Engineer: The target is a rhodanese-like domain-containing protein from Oceanospirillales, with this sequence: MLEFIDFVSQNWILATLWVGFLAWVILSETSRGGQALTPQQATNLINTQDAIVVDVRKPEDYSKGHLPHAISIPAAKLKDRIGELDKYKGKPVIVVCQVGHSAGASGAELRKAGFDPVYRLKGGVMEWQSSRMPLVKS

The binder is a 117-residue nanobody, starting from: QVQLAESGGGLVQPGGSLRLSCSASGGFDDFTRMGWYRQAPGKQRELVASISLRRGAYTNYADSVKGRFTISRDNVEKRVYLEMNNLKPEDTAVYYCNAGKNVDAYWGQGTQVTVSS

Predicted structure:
């Protein structure tokens, strides 16, 4: 008999708690970061709703190539520097990281500070570049 | 079905005033922001002013109109207004009402504003 099946059947309360915890983690991650936009959706939002782009990568990565007009505020500094974005309140915000997995916490910080709506770029700068979208260097 | 209708455009002398109005038929309660864009002949469309419809009434203005134009909202009548004061010839353009609902944008047909002596 498979040892895994025996473990689950004998420890079903623990397994249920573990599944519940995993579900909670998954739901928390998908709810926190805001809607993920494709590069085409992000471009549309910028062009038709005057959205801003906040690049939360390290300054070195920003300098090597960033979305046109992106504002560089590293994720580690966002809480301290969020006031630099006050003039953009009322505009949609798109949060960008390198590959799209770390923008969620930064998006949550922006929503907490009163920015609405806040989105993230699906796949980050990597997906933007692979979709042949323009990058600029600083 | 979302429809935006502009009114209030017209001909005015330099230094004059106009008040643009944009009414929304359907969808107003779902909009996150509304605003005004303008396009002069041969120019690209540019943002004039925007106002948030959620989380306070945050406003945003183009530098060229700051201090002269005021955007406001009326949630009961489901309208957005643009008060344009001290108008200049460079303000001559077609003014478009715009609304954002998630990633979608909705546009009105535009109203002509002409500032000429």
């Amino acid at each position: 008999m498979l040892e895994f099946i025996d473990f689950v059947s004998q420890n079903w309360i623990l397994a249920t708690l573990w599944v519940g915890f995993l579900a909670w983690v998954i739901l928390s991650e998908t709810s926190r970061g805001g809607q993920a936009l494709t590069p085409q959706q992000a471009t549309n939002l910028i062009n038709t709703q005057d959205a801003i782009v906040v690049d939360v990568r390290k300054p070195e990565d920003y300098s090597k190539g960033h979305l046109p007009h992106a504002i560089s505020i590293p994720a580690a500094k966002l809480k301290d520097r969020i006031g630099e974005l006050d003039k953009y309140k009322g505009k949609p915000v798109i949060v960008v990281c390198q590959v799209g997995h770390s923008a969620g916490a930064s998006g949550a910080e922006l929503r907490k500070a009163g920015f609405d709506p806040v989105y993230r770029l699906k796949g980050g700068v990597m997906e933007w570049q692979s979709s042949r979208m323009p990058l600029v260097k600083s | 079905q979302v429809q935006l209708a502009e009114s209030g455009g017209g001909l005015v002398q330099p230094g004059g005033s106009l008040r643009l109005s944009c009414s929304a038929s359907g969808g107003f309660d779902d909009f996150t922001r509304m605003g005004w864009y303008r396009q002069a002949p041969g120019k690209q469309r540019e943002l004039v002013a925007s106002i948030s419809l959620r989380r306070g009434a945050y406003t945003n203005y183009a530098d060229s109109v700051k201090g002269r134009f005021t955007i406001s909202r009326d949630n009961v009548e489901k309208r957005v207004y643009l008060e344009m004061n001290n108008l200049k010839p460079e303000d001559t353009a077609v003014y478009y009402c715009n609304a954002g609902k998630n990633v979608d944008a909705y546009w009105g047909q535009g109203t002509q504003v002409t500032v000429s002596s």

Where does it sit?

Analyst: On a patch made mostly of helices and loops. All structures and binding outcomes here are computed predictions rather than measurements, and numbering is sequential along each chain, with no antibody scheme.

In the binder's CDR3, the backbones of N102, V103 and D104 hydrogen-bond to target Q49, while N98 and A105 meet target T48, as does framework W107. R33 in CDR1 also reaches target Q49. In CDR2, R55 and Y58 lie against target D116 and K89, and framework L47 and N60 touch target D50 and K91, respectively. Each round makes replacements in the parent sequence, the best design so far.

Engineer: If you tried R33K in the binder, what would you anticipate?

Analyst: A decline in predicted binding. R33 hydrogen-bonds to the backbone of target Q49 and rests against Q49 and P92, whereas the lysine variant cannot be placed reliably. Lysine keeps the charge, so arginine's flat, branched tip may be what matters.

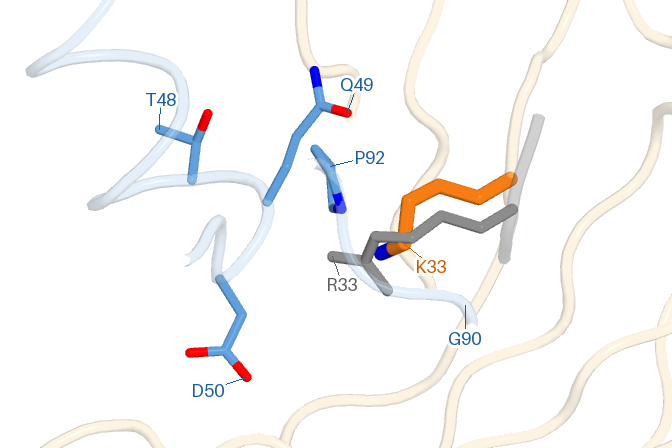
R33K, with the old side chain in gray, the new one in orange, and target residues including Q49 and P92 in blue. Each close-up shows one of several predicted models, with close polar atoms joined by dashes; the description keeps to bonds found in a majority of the models.

Engineer: Does binding rise after R33T?

Analyst: No, it is predicted to fall sharply, and no dependable pose emerges. Threonine is neutral and probably too short to reach the target backbone as arginine does.

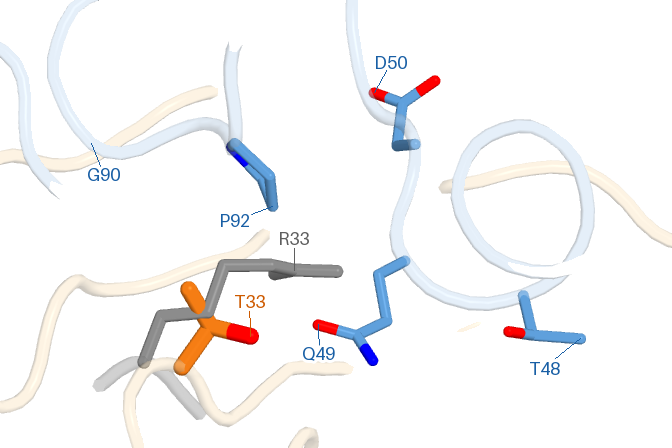
R33T beside target T48, Q49, D50, G90 and P92.

Engineer: Does T32N+R55M, spanning CDR1 and CDR2, bind more tightly than the parent sequence?

Analyst: No, modelled binding is weaker. Binder T32 only grazes target P117, while R55 hydrogen-bonds to the backbone of target R111 and lies against acidic D116. Methionine lacks arginine's charge and side-chain donors, a plausible cost, but the new pose is uncertain and neither replacement is isolated.

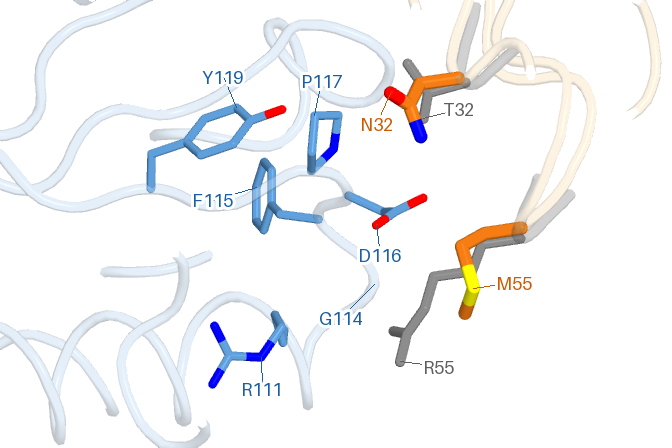
T32N+R55M near target R111, D116 and P117.

Engineer: Does R33N+Y58K make the binder stickier?

Analyst: No, it is expected to be much less sticky. The pair removes both the arginine at target Q49 and the ring against target K89, where a new lysine could be repelled. With no trustworthy pose, either or both could be responsible.

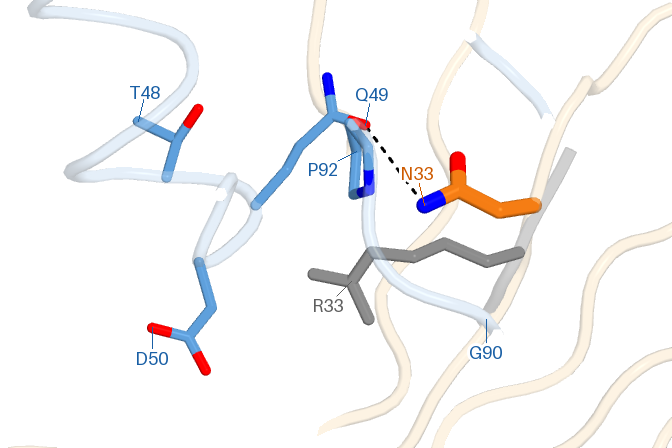
The R33N replacement near target Q49, G90 and P92.

Engineer: How does N102F+A105H, in CDR3, compare with the parent sequence?

Analyst: It is predicted to underperform by a wide margin. Binder N102 bonds through its backbone to target Q49 and Y119, and little A105 sits against target T48. Two rings might crowd this close approach, though the variant's contacts are unresolved.

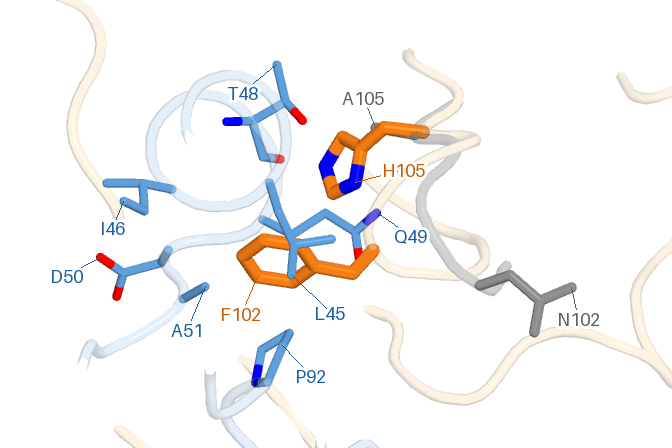
N102F+A105H laid onto the earlier design's pose, near target L45, T48 and Q49.

Engineer: What would you expect from V103F+A105L?

Analyst: A large computed decline, with no settled pose. Binder V103 nestles against target L45 and Y119, and A105 against T48. Both replacements are hydrophobic but bulkier, so space may be limiting. This pair and the previous one both enlarge A105, but neither tests it alone.

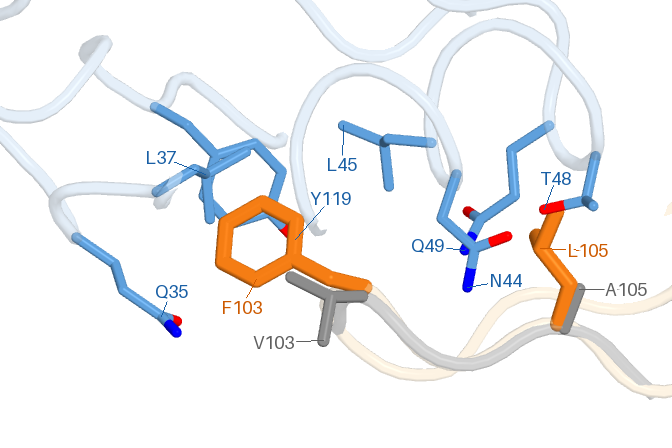
V103F+A105L laid onto the earlier design's pose, near target L45, T48 and Y119.

Engineer: Does binding go up with Y58L+D104N?

Analyst: No, the prediction drops steeply and leaves the placement unclear. Leucine removes the aromatic face against target K89. Binder D104 bonds to target Q49 through its backbone, which asparagine could also do, though the charge is lost. The two effects cannot be separated.

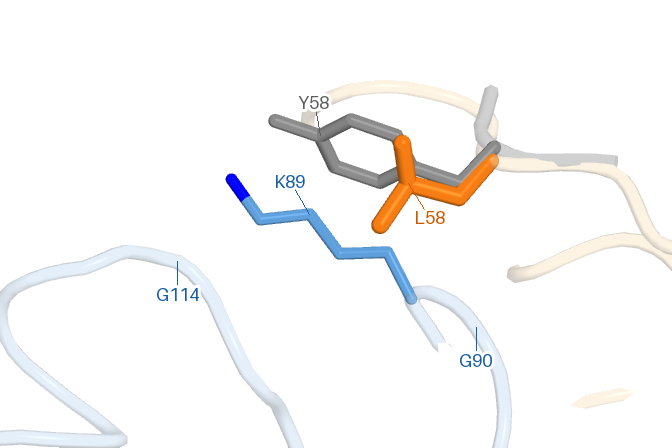
The Y58L replacement laid onto the earlier design's pose, near target K89, G90 and G114.

Engineer: Is the CDR2 variant T59F a tighter binder?

Analyst: No, its predicted binding is far weaker. T59 has no consistent contact with the target and the variant has no reliable pose, so contacts do not explain this. A large ring might disturb the binder's own structure.

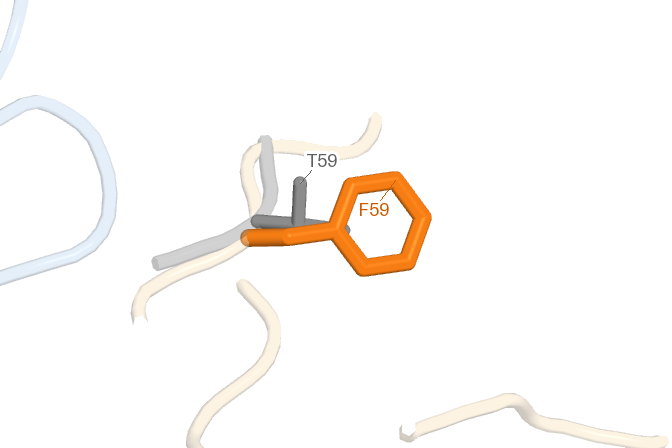
T59F, with no target residue close enough to be drawn.

Engineer: Does Y58E add stickiness?

Analyst: No, it is modelled as much less sticky. Glutamate might seem a natural partner for target K89, yet no convincing arrangement appears. Tyrosine's ring may offer lysine's long carbon chain a surface that an opposite charge cannot replace.

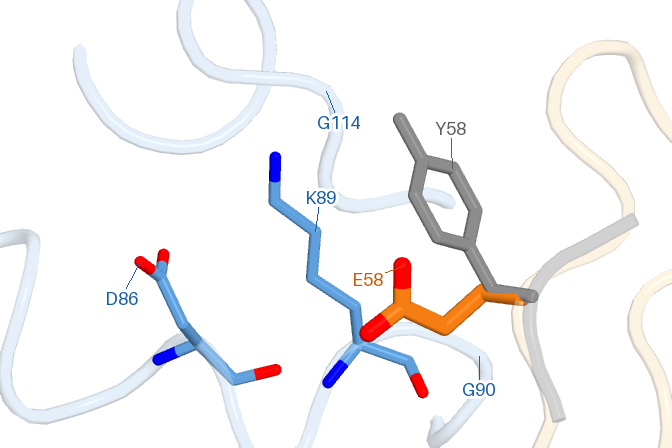
Y58E laid onto the earlier design's pose, near target D86, K89 and G90.

Engineer: Evaluate V103I against the parent sequence, which is still the starting design.

Analyst: It is predicted to outperform it, and becomes the new parent sequence. Valine touches target L45 and Y119, and isoleucine reaches L37 and Q41 as well. This position's backbone bond to target Q49 goes, while binder N102 gains a hydrogen bond to target Y119. One extra carbon, with the branching near the backbone preserved, seems to fill this largely hydrophobic patch better.

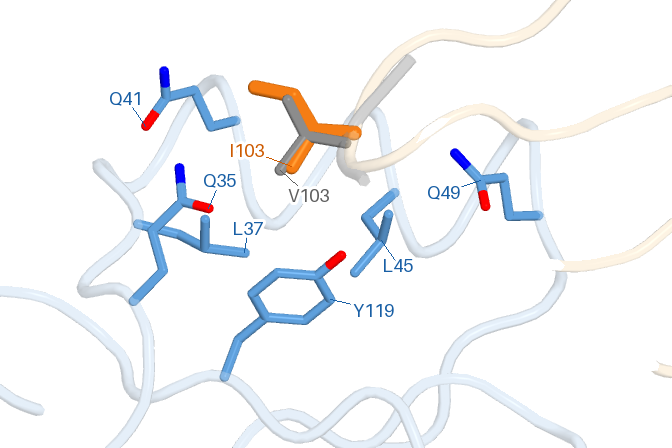
V103I among target L37, Q41, L45 and Y119.

Engineer: What do you anticipate for R33S+I103T?

Analyst: A steep decline in computed binding. In this parent sequence, R33 bonds to the backbone of target G90 and leans on K91 and P92, while I103 covers the patch around target L45. Two smaller polar residues probably give up much of that contact, though their positions and separate effects are unknown.

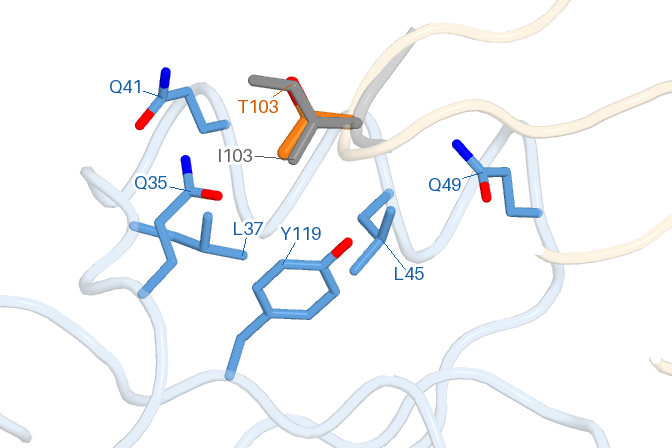
The I103T replacement among target L37, Q41, L45 and Y119.

Engineer: Determine whether binding rises after S52T in CDR2.

Analyst: No, it is predicted to fall. Serine only brushes target G90 and threonine sits more fully against it, but a salt bridge between binder R54 and target D116 disappears. The added methyl may shift the loop, so a closer local contact need not help overall.

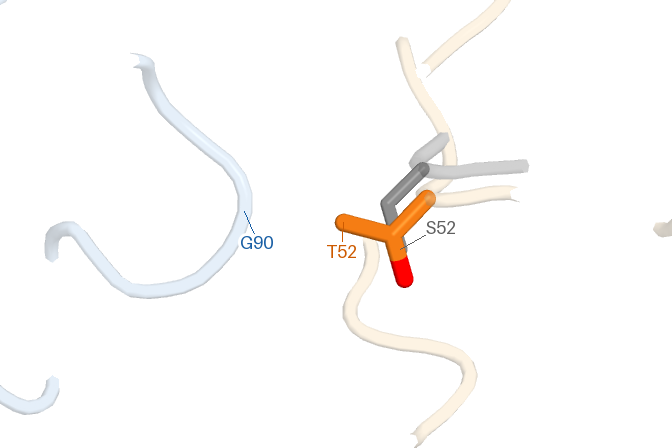
S52T beside target G90.

Engineer: Does T32N+G100L, in CDR1 and CDR3, bind more tightly than the parent sequence?

Analyst: Yes, far more tightly in the prediction, and both replacements are carried forward. Binder T32 and G100 each merely skim target Q49. Now N32 hydrogen-bonds to target D116 and rests against D116 and P117, while L100 covers target Q49, P92 and P117. Leucine plausibly fills empty space beside the nonpolar proline rings, and asparagine's amide suits the aspartate.

Binder Y37 also gains a hydrogen bond to target D50. The binder loses Y58's contact with target G90, N98's bond to the target T48 backbone, and R54's salt bridge to target D116, so that bridge appears dispensable here. T32N also belongs to an earlier losing pair, but neither replacement is tried alone, so the credit stays with the combination.

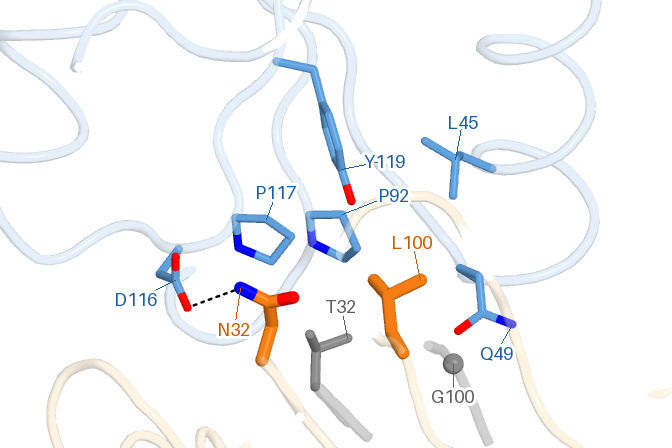
T32N+G100L near target Q49, P92, D116 and P117.

Engineer: Does Y58R make this parent sequence stickier?

Analyst: No, it is expected to be far less sticky, with no clear binding geometry. Tyrosine still lies against target K89. Arginine could be repelled there, but since glutamate also fares poorly, losing the ring is the more consistent explanation.

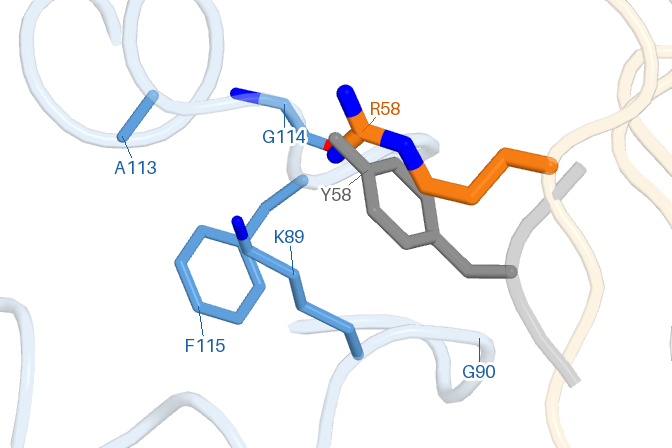
Y58R near target K89, G90 and G114.

Engineer: How does N102L measure up?

Analyst: It is predicted to underperform badly. Binder N102 now hydrogen-bonds to target Q35, besides its backbone bond to target Y119. The variant's placement is uncertain, but leucine's side chain cannot hydrogen-bond, and neither can the earlier phenylalanine, which suggests a need for polarity.

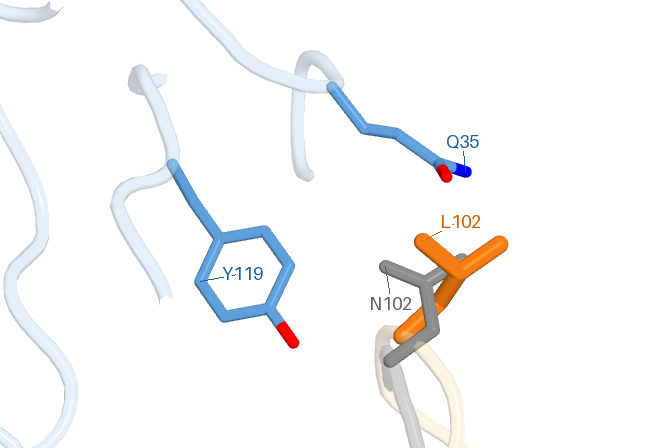
N102L beside target Q35 and Y119.

Engineer: And if you tried L100V?

Analyst: A large decline in modelled binding, without a credible pose. Binder L100 spans target Q49, P92 and P117. Valine is also hydrophobic, but it is shorter and branches nearer the backbone, so it may fall short of the prolines or strain the loop.

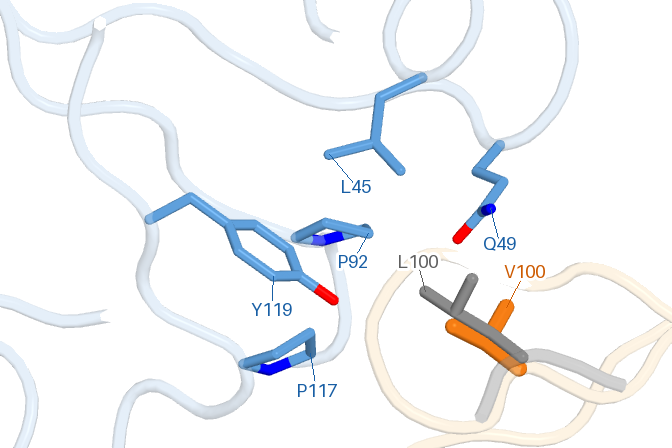
L100V near target Q49, P92 and P117.

Engineer: Which design is best overall?

Analyst: The one carrying T32N+G100L+V103I, which is predicted to bind far better than the start and has a confidently modelled interface. Its sequence is: QVQLAESGGGLVQPGGSLRLSCSASGGFDDFNRMGWYRQAPGKQRELVASISLRRGAYTNYADSVKGRFTISRDNVEKRVYLEMNNLKPEDTAVYYCNALKNIDAYWGQGTQVTVSS

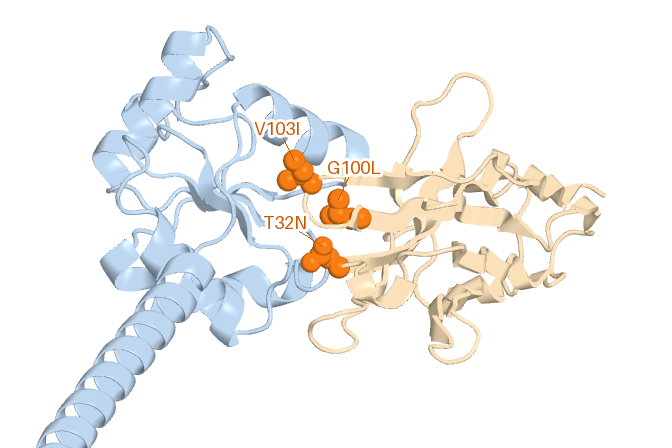
The whole final complex, with the target in pale blue, the binder in pale orange, and the side chains from T32N+G100L+V103I as orange spheres.

Engineer: What does this target want from a binder?

Analyst: The predictions favor well-sized aliphatic side chains in CDR3: leucine at 100 against target Q49, P92 and P117, and isoleucine at 103, whose contact in the final design narrows to target Y119. Around them they favor hydrogen-bonding groups, with binder N32, alongside L100, facing target D116, and binder N102 facing target Q35. Arginine at 33, and less certainly at 55, supplies long-reaching bonds to the target backbone, while tyrosine at 58 suits target K89. Framework Y37, L47 and N60 add contacts with target D50 and K91, though no round varies them.

On the binder, the predictions argue against shortening R33 or L100, putting either charge at 58, making 102 hydrophobic, or enlarging 52 or 59. Keeping 105 small also looks prudent, on evidence from pairs only. Throughout, they favor side chains with matching reach and shape, since similar charge or hydrophobicity alone does not preserve the computed fit.